The target is the Activator of Hsp90 ATPase homologue 1/2-like C-terminal domain-containing protein from Phnomibacter.

Target sequence: MFPKALEIVKALSEDFQIHISTHVLADIETVWQCFTQPEHVTQWNQASDDWHTPHAEADLRVGGSFTHRMEAKDGSMGFDFIGTFDVVEPFTRLAYHMEDGRKVNVTFTETDTGTQVHEAFDPEYENSFELQYAGWGAILESFRQYTEGQHE

Starting nanobody, numbered sequentially: QVQLQQSGGGLVQAGGSLRLSCAASGRTFSDLNTGWFRQAPGKEREFVGGIVRFPNLTTYADSVRGRFTISRDDAKATVYLQMNSLKPEDTAVYYCATTDPFGALGRDDKYDIWGQGTQVTVSS

The predicted pose of the binder on its target:
Amino acid sequence: MFPKALEIVKALSEDFQIHISTHVLADIETVWQCFTQPEHVTQWNQASDDWHTPHAEADLRVGGSFTHRMEAKDGSMGFDFIGTFDVVEPFTRLAYHMEDGRKVNVTFTETDTGTQVHEAFDPEYENSFELQYAGWGAILESFRQYTEGQHE
Amino acid sequence: QVQLQQSGGGLVQAGGSLRLSCAASGRTFSDLNTGWFRQAPGKEREFVGGIVRFPNLTTYADSVRGRFTISRDDAKATVYLQMNSLKPEDTAVYYCATTDPFGALGRDDKYDIWGQGTQVTVSS
Repeated sequence: MFPKALEIVKALSEDFQIHISTHVLADIETVWQCFTQPEHVTQWNQASDDWHTPHAEADLRVGGSFTHRMEAKDGSMGFDFIGTFDVVEPFTRLAYHMEDGRKVNVTFTETDTGTQVHEAFDPEYENSFELQYAGWGAILESFRQYTEGQHE
Repeated sequence: QVQLQQSGGGLVQAGGSLRLSCAASGRTFSDLNTGWFRQAPGKEREFVGGIVRFPNLTTYADSVRGRFTISRDDAKATVYLQMNSLKPEDTAVYYCATTDPFGALGRDDKYDIWGQGTQVTVSS
């Protein structure tokens, strides 16, 4: 592969992201706190009831890291979801990269009735994009449901 | 509807190897979790190992870790169980099963579709 072609391939893969969004019936301060604070993350960070996040830690600053310990409730497996923050703009934007370098960008926008949350993430190539859209979307839906319960 | 056809198995001496296959009919197989279970006579069915699609991970029961390997060929809609260093206590009927990609692997009551079972007999 010539150096020019490699640069083009890198640029295309860095630009392609999967997009998901949800609208949360809660103010932006509540949404931000529920998304970023470890004591909240442990309550919503799963794609199904078969999984849970028993432990979370975060150093919420540019260059800080986070760890979410995610486990199947039946004890069959678990793993650490680890990232490093690249952007921390309170109540507006959170960006990070995973251990393998895949990037995630999260934006928060105030609306008339609550907060719009938008996530854009780099795909991996072991699973279909449809599955990744569904899985990250399910976690975001879990977040929405949890956060709306906090507001009351 | 997805159906699972198992193949492989048979009689082998202790220390030997076998490879089991679990082939699906249907195009949605690649997005499903696959679990392997086994049941020896007079014993409860037990989890052997499996592949979770979300997150994309593979796990094994402690009794087979390091000896068994699970792999996947999505083009053939097939999951394999490579069994090495077989012991007489590995003698059982082996089953593959599939479930929702967001589910856990270890509970057999979560699996909707099961293969027909394959006998593995390990002689000393």

All structures and outcomes here were predicted by computer, and none was measured experimentally.

## Step 1: Position 103

The first substitution was glycine 103 to serine in the nanobody's CDR3, where the backbone had hydrogen-bonded to the target's Trp51. Relative to the starting design, it strengthened the predicted interaction, and this variant became the current lead. The serine only grazed target Asp50 and Trp51, so the contacts did not explain the gain.

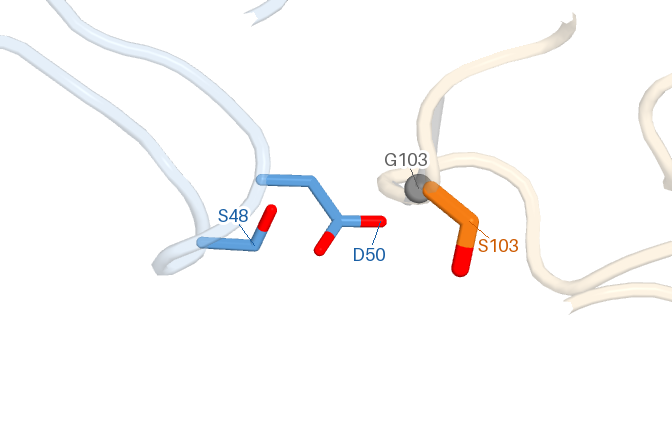
Glycine 103 to serine, with the old residue gray, the new one orange and target Ser48 and Asp50 blue. The close-ups each come from a single predicted structure, whose polar contacts are dashed; the description keeps to bonds found in a majority of the models.

## Step 2: Positions 54 and 57

In CDR2, phenylalanine 54 went to tyrosine and leucine 57 to lysine. The former had rested against helical Gly135 and Trp136 of the target, the latter against Met77 and Phe79. Predicted affinity was far lower than the current lead's. Tyr54 merely brushed target Glu124, Asn127 and Trp136, while Lys57 kept leucine's partners. Either polar addition may have suited these hydrophobic surfaces poorly.

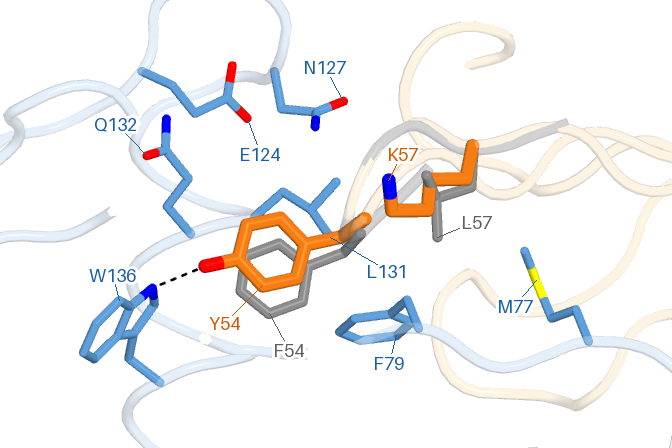
Phenylalanine 54 to tyrosine and leucine 57 to lysine, with target Met77, Phe79 and Trp136.

## Step 3: Positions 102 and 103

This step changed phenylalanine 102 to glutamine and serine 103 to arginine. The ring had contacted the target's Ala47, Leu131, Ala134 and Gly135; the serine touched little. The variant was predicted to perform much worse than the current lead. Gln102 kept Ala47 and made backbone hydrogen bonds to target Ser48 and Trp51, but lost the helix. Arg103 formed a salt bridge with target Asp50, which probably could not replace that nonpolar packing.

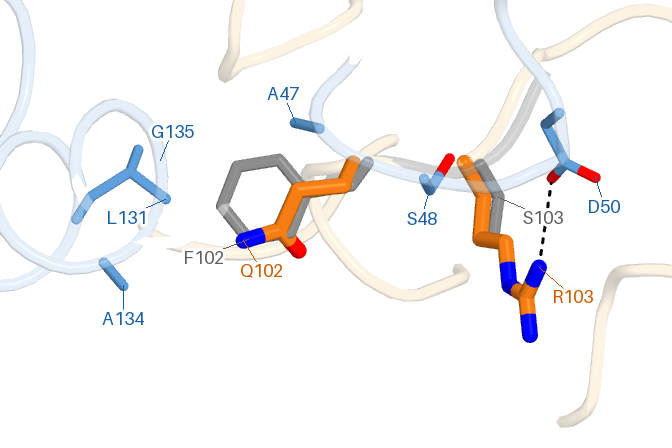
Phenylalanine 102 to glutamine and serine 103 to arginine, with target Ala47, Asp50 and Leu131.

## Step 4: Position 106

Glycine 106 to glutamate altered a CDR3 residue whose backbone hydrogen-bonded to the target's Asp74. It appeared to impair modelled binding severely. No reliable binding arrangement emerged. The loop may need glycine's small size or unusual backbone freedom here.

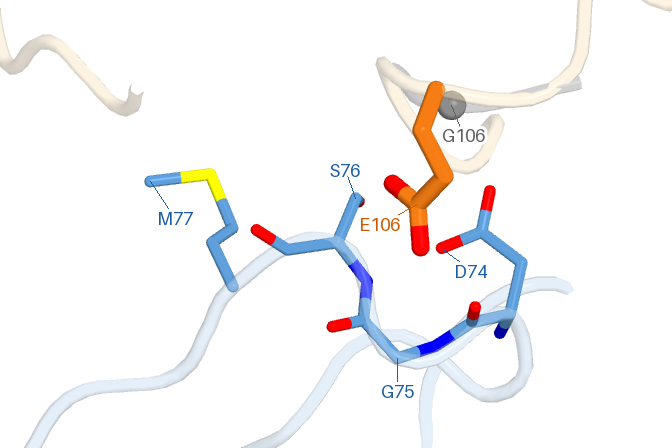
Glycine 106 to glutamate, overlaid on the earlier pose beside target Asp74 through Met77.

## Step 5: Position 57

Leucine 57 to proline replaced the side chain lying against target Met77 and Phe79. The model suggested that this left affinity far lower than before. Proline made no lasting target contact, although the nanobody's Thr59 gained packing against target Ser76. Proline probably lacked the reach to cover the patch, and may have distorted the backbone.

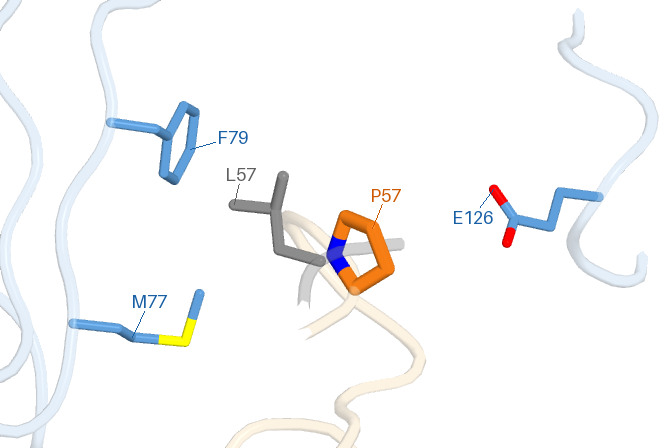
Leucine 57 to proline, with target Met77 and Phe79.

## Step 6: Positions 55 and 57

Proline 55 to tryptophan was paired with leucine 57 to tyrosine. Both original residues had touched target Phe79, and the leucine also Met77. The predicted complex was about as tight as the current lead's, and neither substitution was kept. Trp55 reached target Trp51, Met70, Phe79 and Ile139, but Tyr57 retained only Met77, and the nanobody's Asn56 lost its hydrogen bond to target Glu126. Gains and losses may have cancelled.

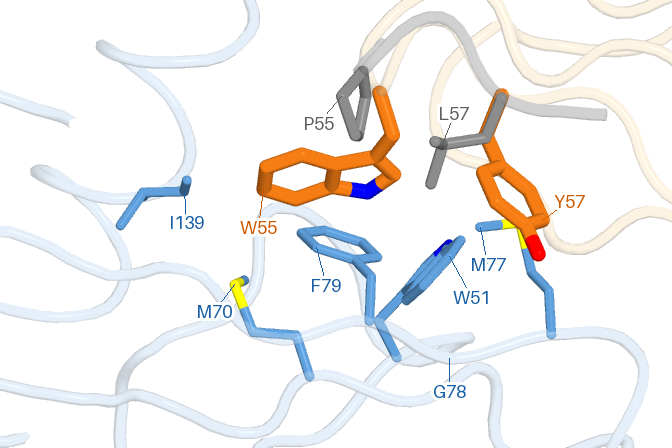
Proline 55 to tryptophan and leucine 57 to tyrosine, with target Trp51, Met70, Met77 and Phe79.

## Step 7: Positions 31, 103 and 106

Aspartate 31 went to alanine, serine 103 to proline and glycine 106 to arginine. Asp31, in CDR1, had hydrogen-bonded to target Ser128 and touched Leu131; the other two lay by target Asp50 and Asp74, respectively. Together they greatly weakened the predicted interaction. The model could not place the nanobody with confidence. Losing Gly106 was a plausible cause, since now neither charge had fared well there, though proline could also have strained CDR3.

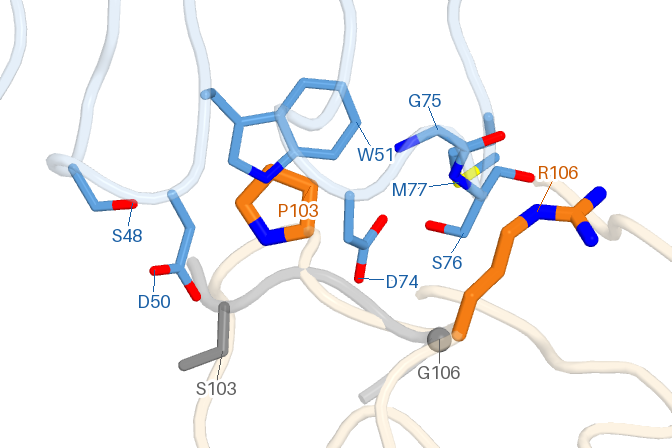
Glycine 106 to arginine and serine 103 to proline, overlaid on the earlier pose beside target Asp50 and Asp74.

## Step 8: Position 107

Arginine 107 to serine shortened a CDR3 residue that both leaned on target Asp74 and bonded to it through the backbone. Computed affinity was similar to the current lead's, so arginine stayed. Serine preserved the backbone hydrogen bond, suggesting that the long, charged side chain contributed little.

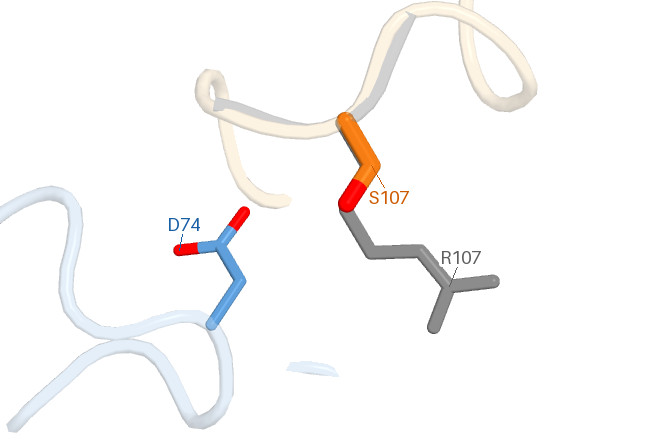
Arginine 107 to serine, with target Asp74.

## Step 9: Positions 53 and 102

Arginine 53 to serine came with phenylalanine 102 to isoleucine. Arg53, in CDR2, had hydrogen-bonded to the target's Glu126 backbone and Asn127, while Phe102 lay against the helix at Leu131. This form was predicted to do far worse than the current lead. Its placement was uncertain. Serine lacks arginine's reach and isoleucine lacks a flat ring, so either could have been responsible.

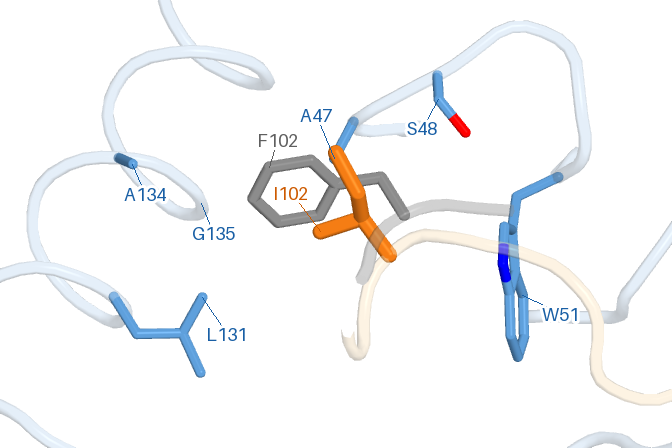
Phenylalanine 102 to isoleucine, with target Ala47, Leu131, Ala134 and Gly135.

## Step 10: Positions 53, 106 and 107

Next came arginine 53 to methionine, glycine 106 to aspartate and arginine 107 to tyrosine. The first had bonded to target Glu126 and Asn127, the other two to Asp74. The combination appeared to damage predicted binding badly. No dependable pose resulted. Methionine cannot reproduce arginine's side-chain hydrogen bonds, but replacing Gly106 might alone have sufficed.

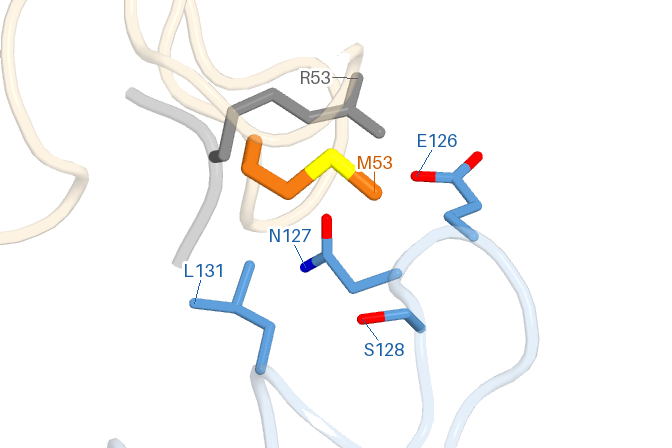
Arginine 53 to methionine, overlaid on the earlier pose beside target Glu126 and Asn127.

## Step 11: Positions 31, 56 and 110

Aspartate 31 went to glycine, asparagine 56 to leucine and lysine 110 to tyrosine. They had made hydrogen bonds to target Ser128 and Glu126 and a salt bridge to Asp50, respectively. The model left affinity about where it was, and the current lead stood. Gly31 had no persistent contact, Leu56 rested on Glu126, and Tyr110 lay against target Asp50 and Asp74, hydrogen-bonding to the latter. The original polar links seemed replaceable, at least in this combination.

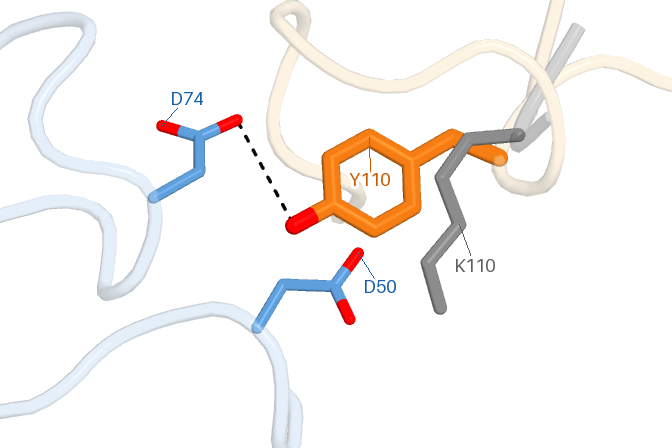
Lysine 110 to tyrosine, with target Asp50 and Asp74.

## Step 12: Positions 55 and 107

Proline 55 to tyrosine accompanied arginine 107 to lysine, at sites touching target Phe79 and Asp74, respectively. The predicted complex was tighter, making this the current lead. Tyr55 spanned target Trp51, Met70 and Phe79, while Lys107 still touched Asp74 without the backbone bond. The nanobody's Phe54 gained a backbone hydrogen bond to target Asn127, and its Asn56 switched hydrogen-bond partner from Glu126 to Glu124. Fuller hydrophobic coverage was a likely contributor, though neither substitution was tested alone.

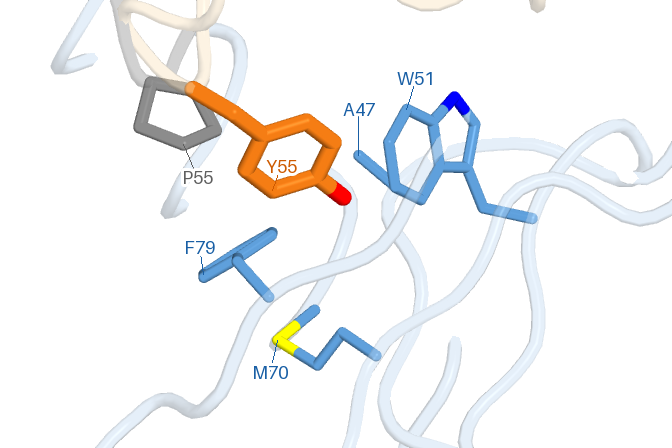
Proline 55 to tyrosine, with target Trp51, Met70 and Phe79.

## Step 13: Positions 31, 53 and 55

This step changed aspartate 31 to serine, arginine 53 to asparagine and tyrosine 55 to asparagine. The first two had engaged the target between Glu126 and Leu131, and the tyrosine had covered Trp51, Met70 and Phe79. The predicted interaction became much weaker than the current lead's. No trustworthy pose was found. Asparagine was plausibly too short at 53, too polar at 55, or both.

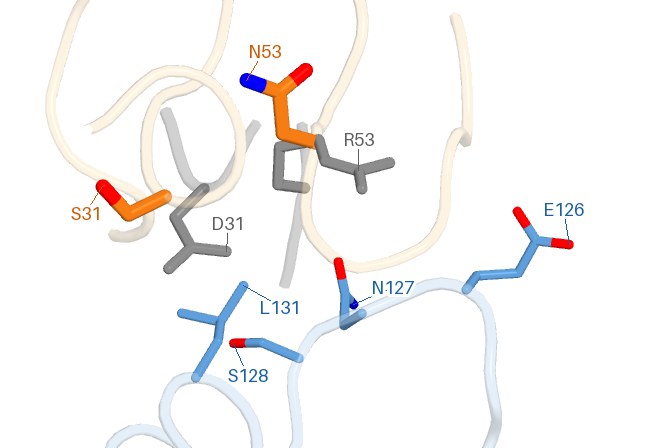
Aspartate 31 to serine and arginine 53 to asparagine, overlaid on the earlier pose beside target Glu126 through Ser128 and Leu131.

## Step 14: Position 105

Leucine 105 to tryptophan enlarged a CDR3 side chain resting on target Met77. Predicted affinity was lower than the current lead's. Tryptophan still touched Met77, and the nanobody's Tyr55 gained a hydrogen bond to the target's Ala47 backbone. However, its Phe54 lost the bond to target Asn127, and its Asn56 no longer rested on Glu126. The extra bulk may have nudged CDR2 out of place.

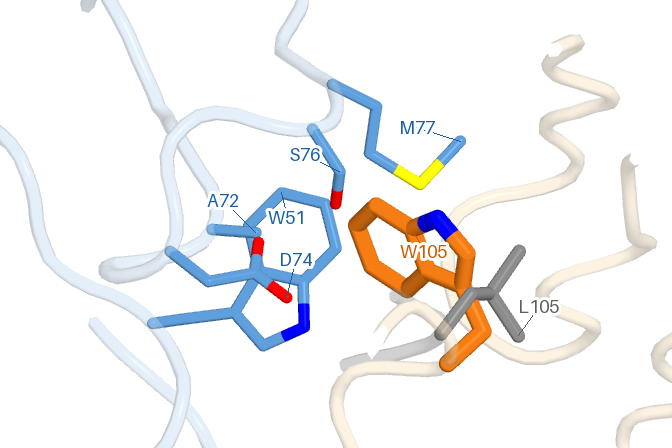
Leucine 105 to tryptophan, with target Trp51, Asp74 and Met77.

## Step 15: Positions 31, 55 and 105

Aspartate 31 went to serine, tyrosine 55 to phenylalanine and leucine 105 to isoleucine. Their target partners had been Ser128 and Leu131, the patch around Met70, and Met77, respectively. This form was predicted to outperform the current lead, and replaced it. Phe55 kept all of tyrosine's packing partners, whereas Ser31 and Ile105 made only glancing contacts. The nanobody's Phe54 lost its Ala47 contact and Asn127 bond with the target. Shedding a hydroxyl beside hydrophobic residues may have helped, but the contacts did not account for the gain.

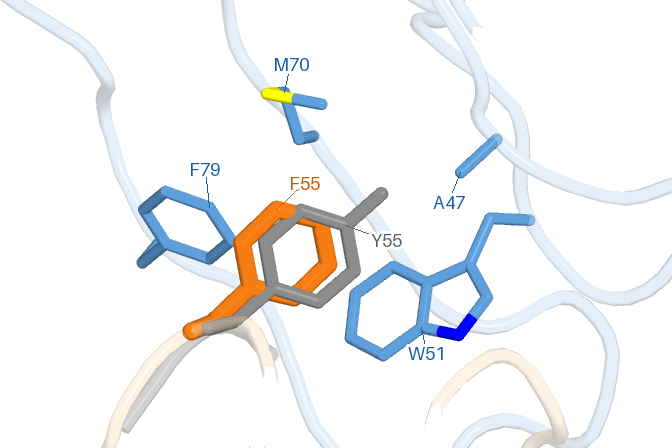
Tyrosine 55 to phenylalanine, with target Trp51, Met70 and Phe79.

## What the predictions favor

The best design carried Ser31, Phe55, Ser103, Ile105 and Lys107. Its interface was confidently modelled, and it was predicted to bind far better than the starting nanobody.

Final sequence: QVQLQQSGGGLVQAGGSLRLSCAASGRTFSSLNTGWFRQAPGKEREFVGGIVRFFNLTTYADSVRGRFTISRDDAKATVYLQMNSLKPEDTAVYYCATTDPFSAIGKDDKYDIWGQGTQVTVSS

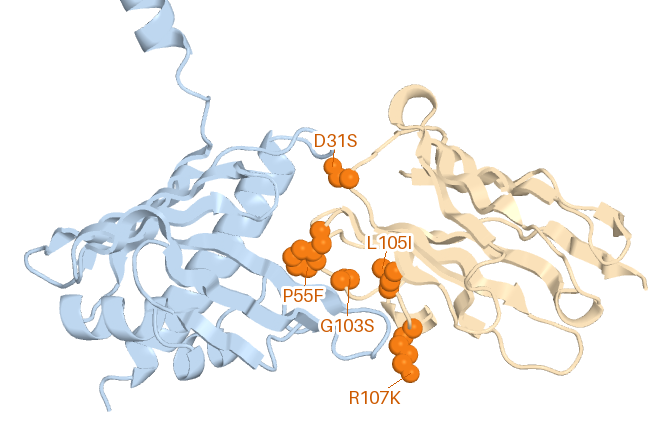
The final complex, with the target pale blue, the nanobody pale orange and substituted side chains as orange spheres.

The predictions favored a hydrophobic core: nanobody Phe54 and Phe102 against the target helix around Gly135, an aromatic ring at 55 over target Trp51, Met70 and Phe79, and Leu57 across target Met77 and Phe79. Around it, they favored Arg53 hydrogen-bonding to target Glu126 and Asn127, and a CDR3 whose backbone met target Ser48, Asp50 and Asp74, with serine at 103, glycine at 106 and a modest aliphatic residue at 105. Nanobody positions 31, 56, 107 and 110 looked more permissive.

The clearest things to avoid were replacing Gly106, proline at 57 and tryptophan at 105. Every variant lacking Arg53, Phe54 or Phe102 was also predicted to bind much more weakly, although those residues were only ever changed alongside others.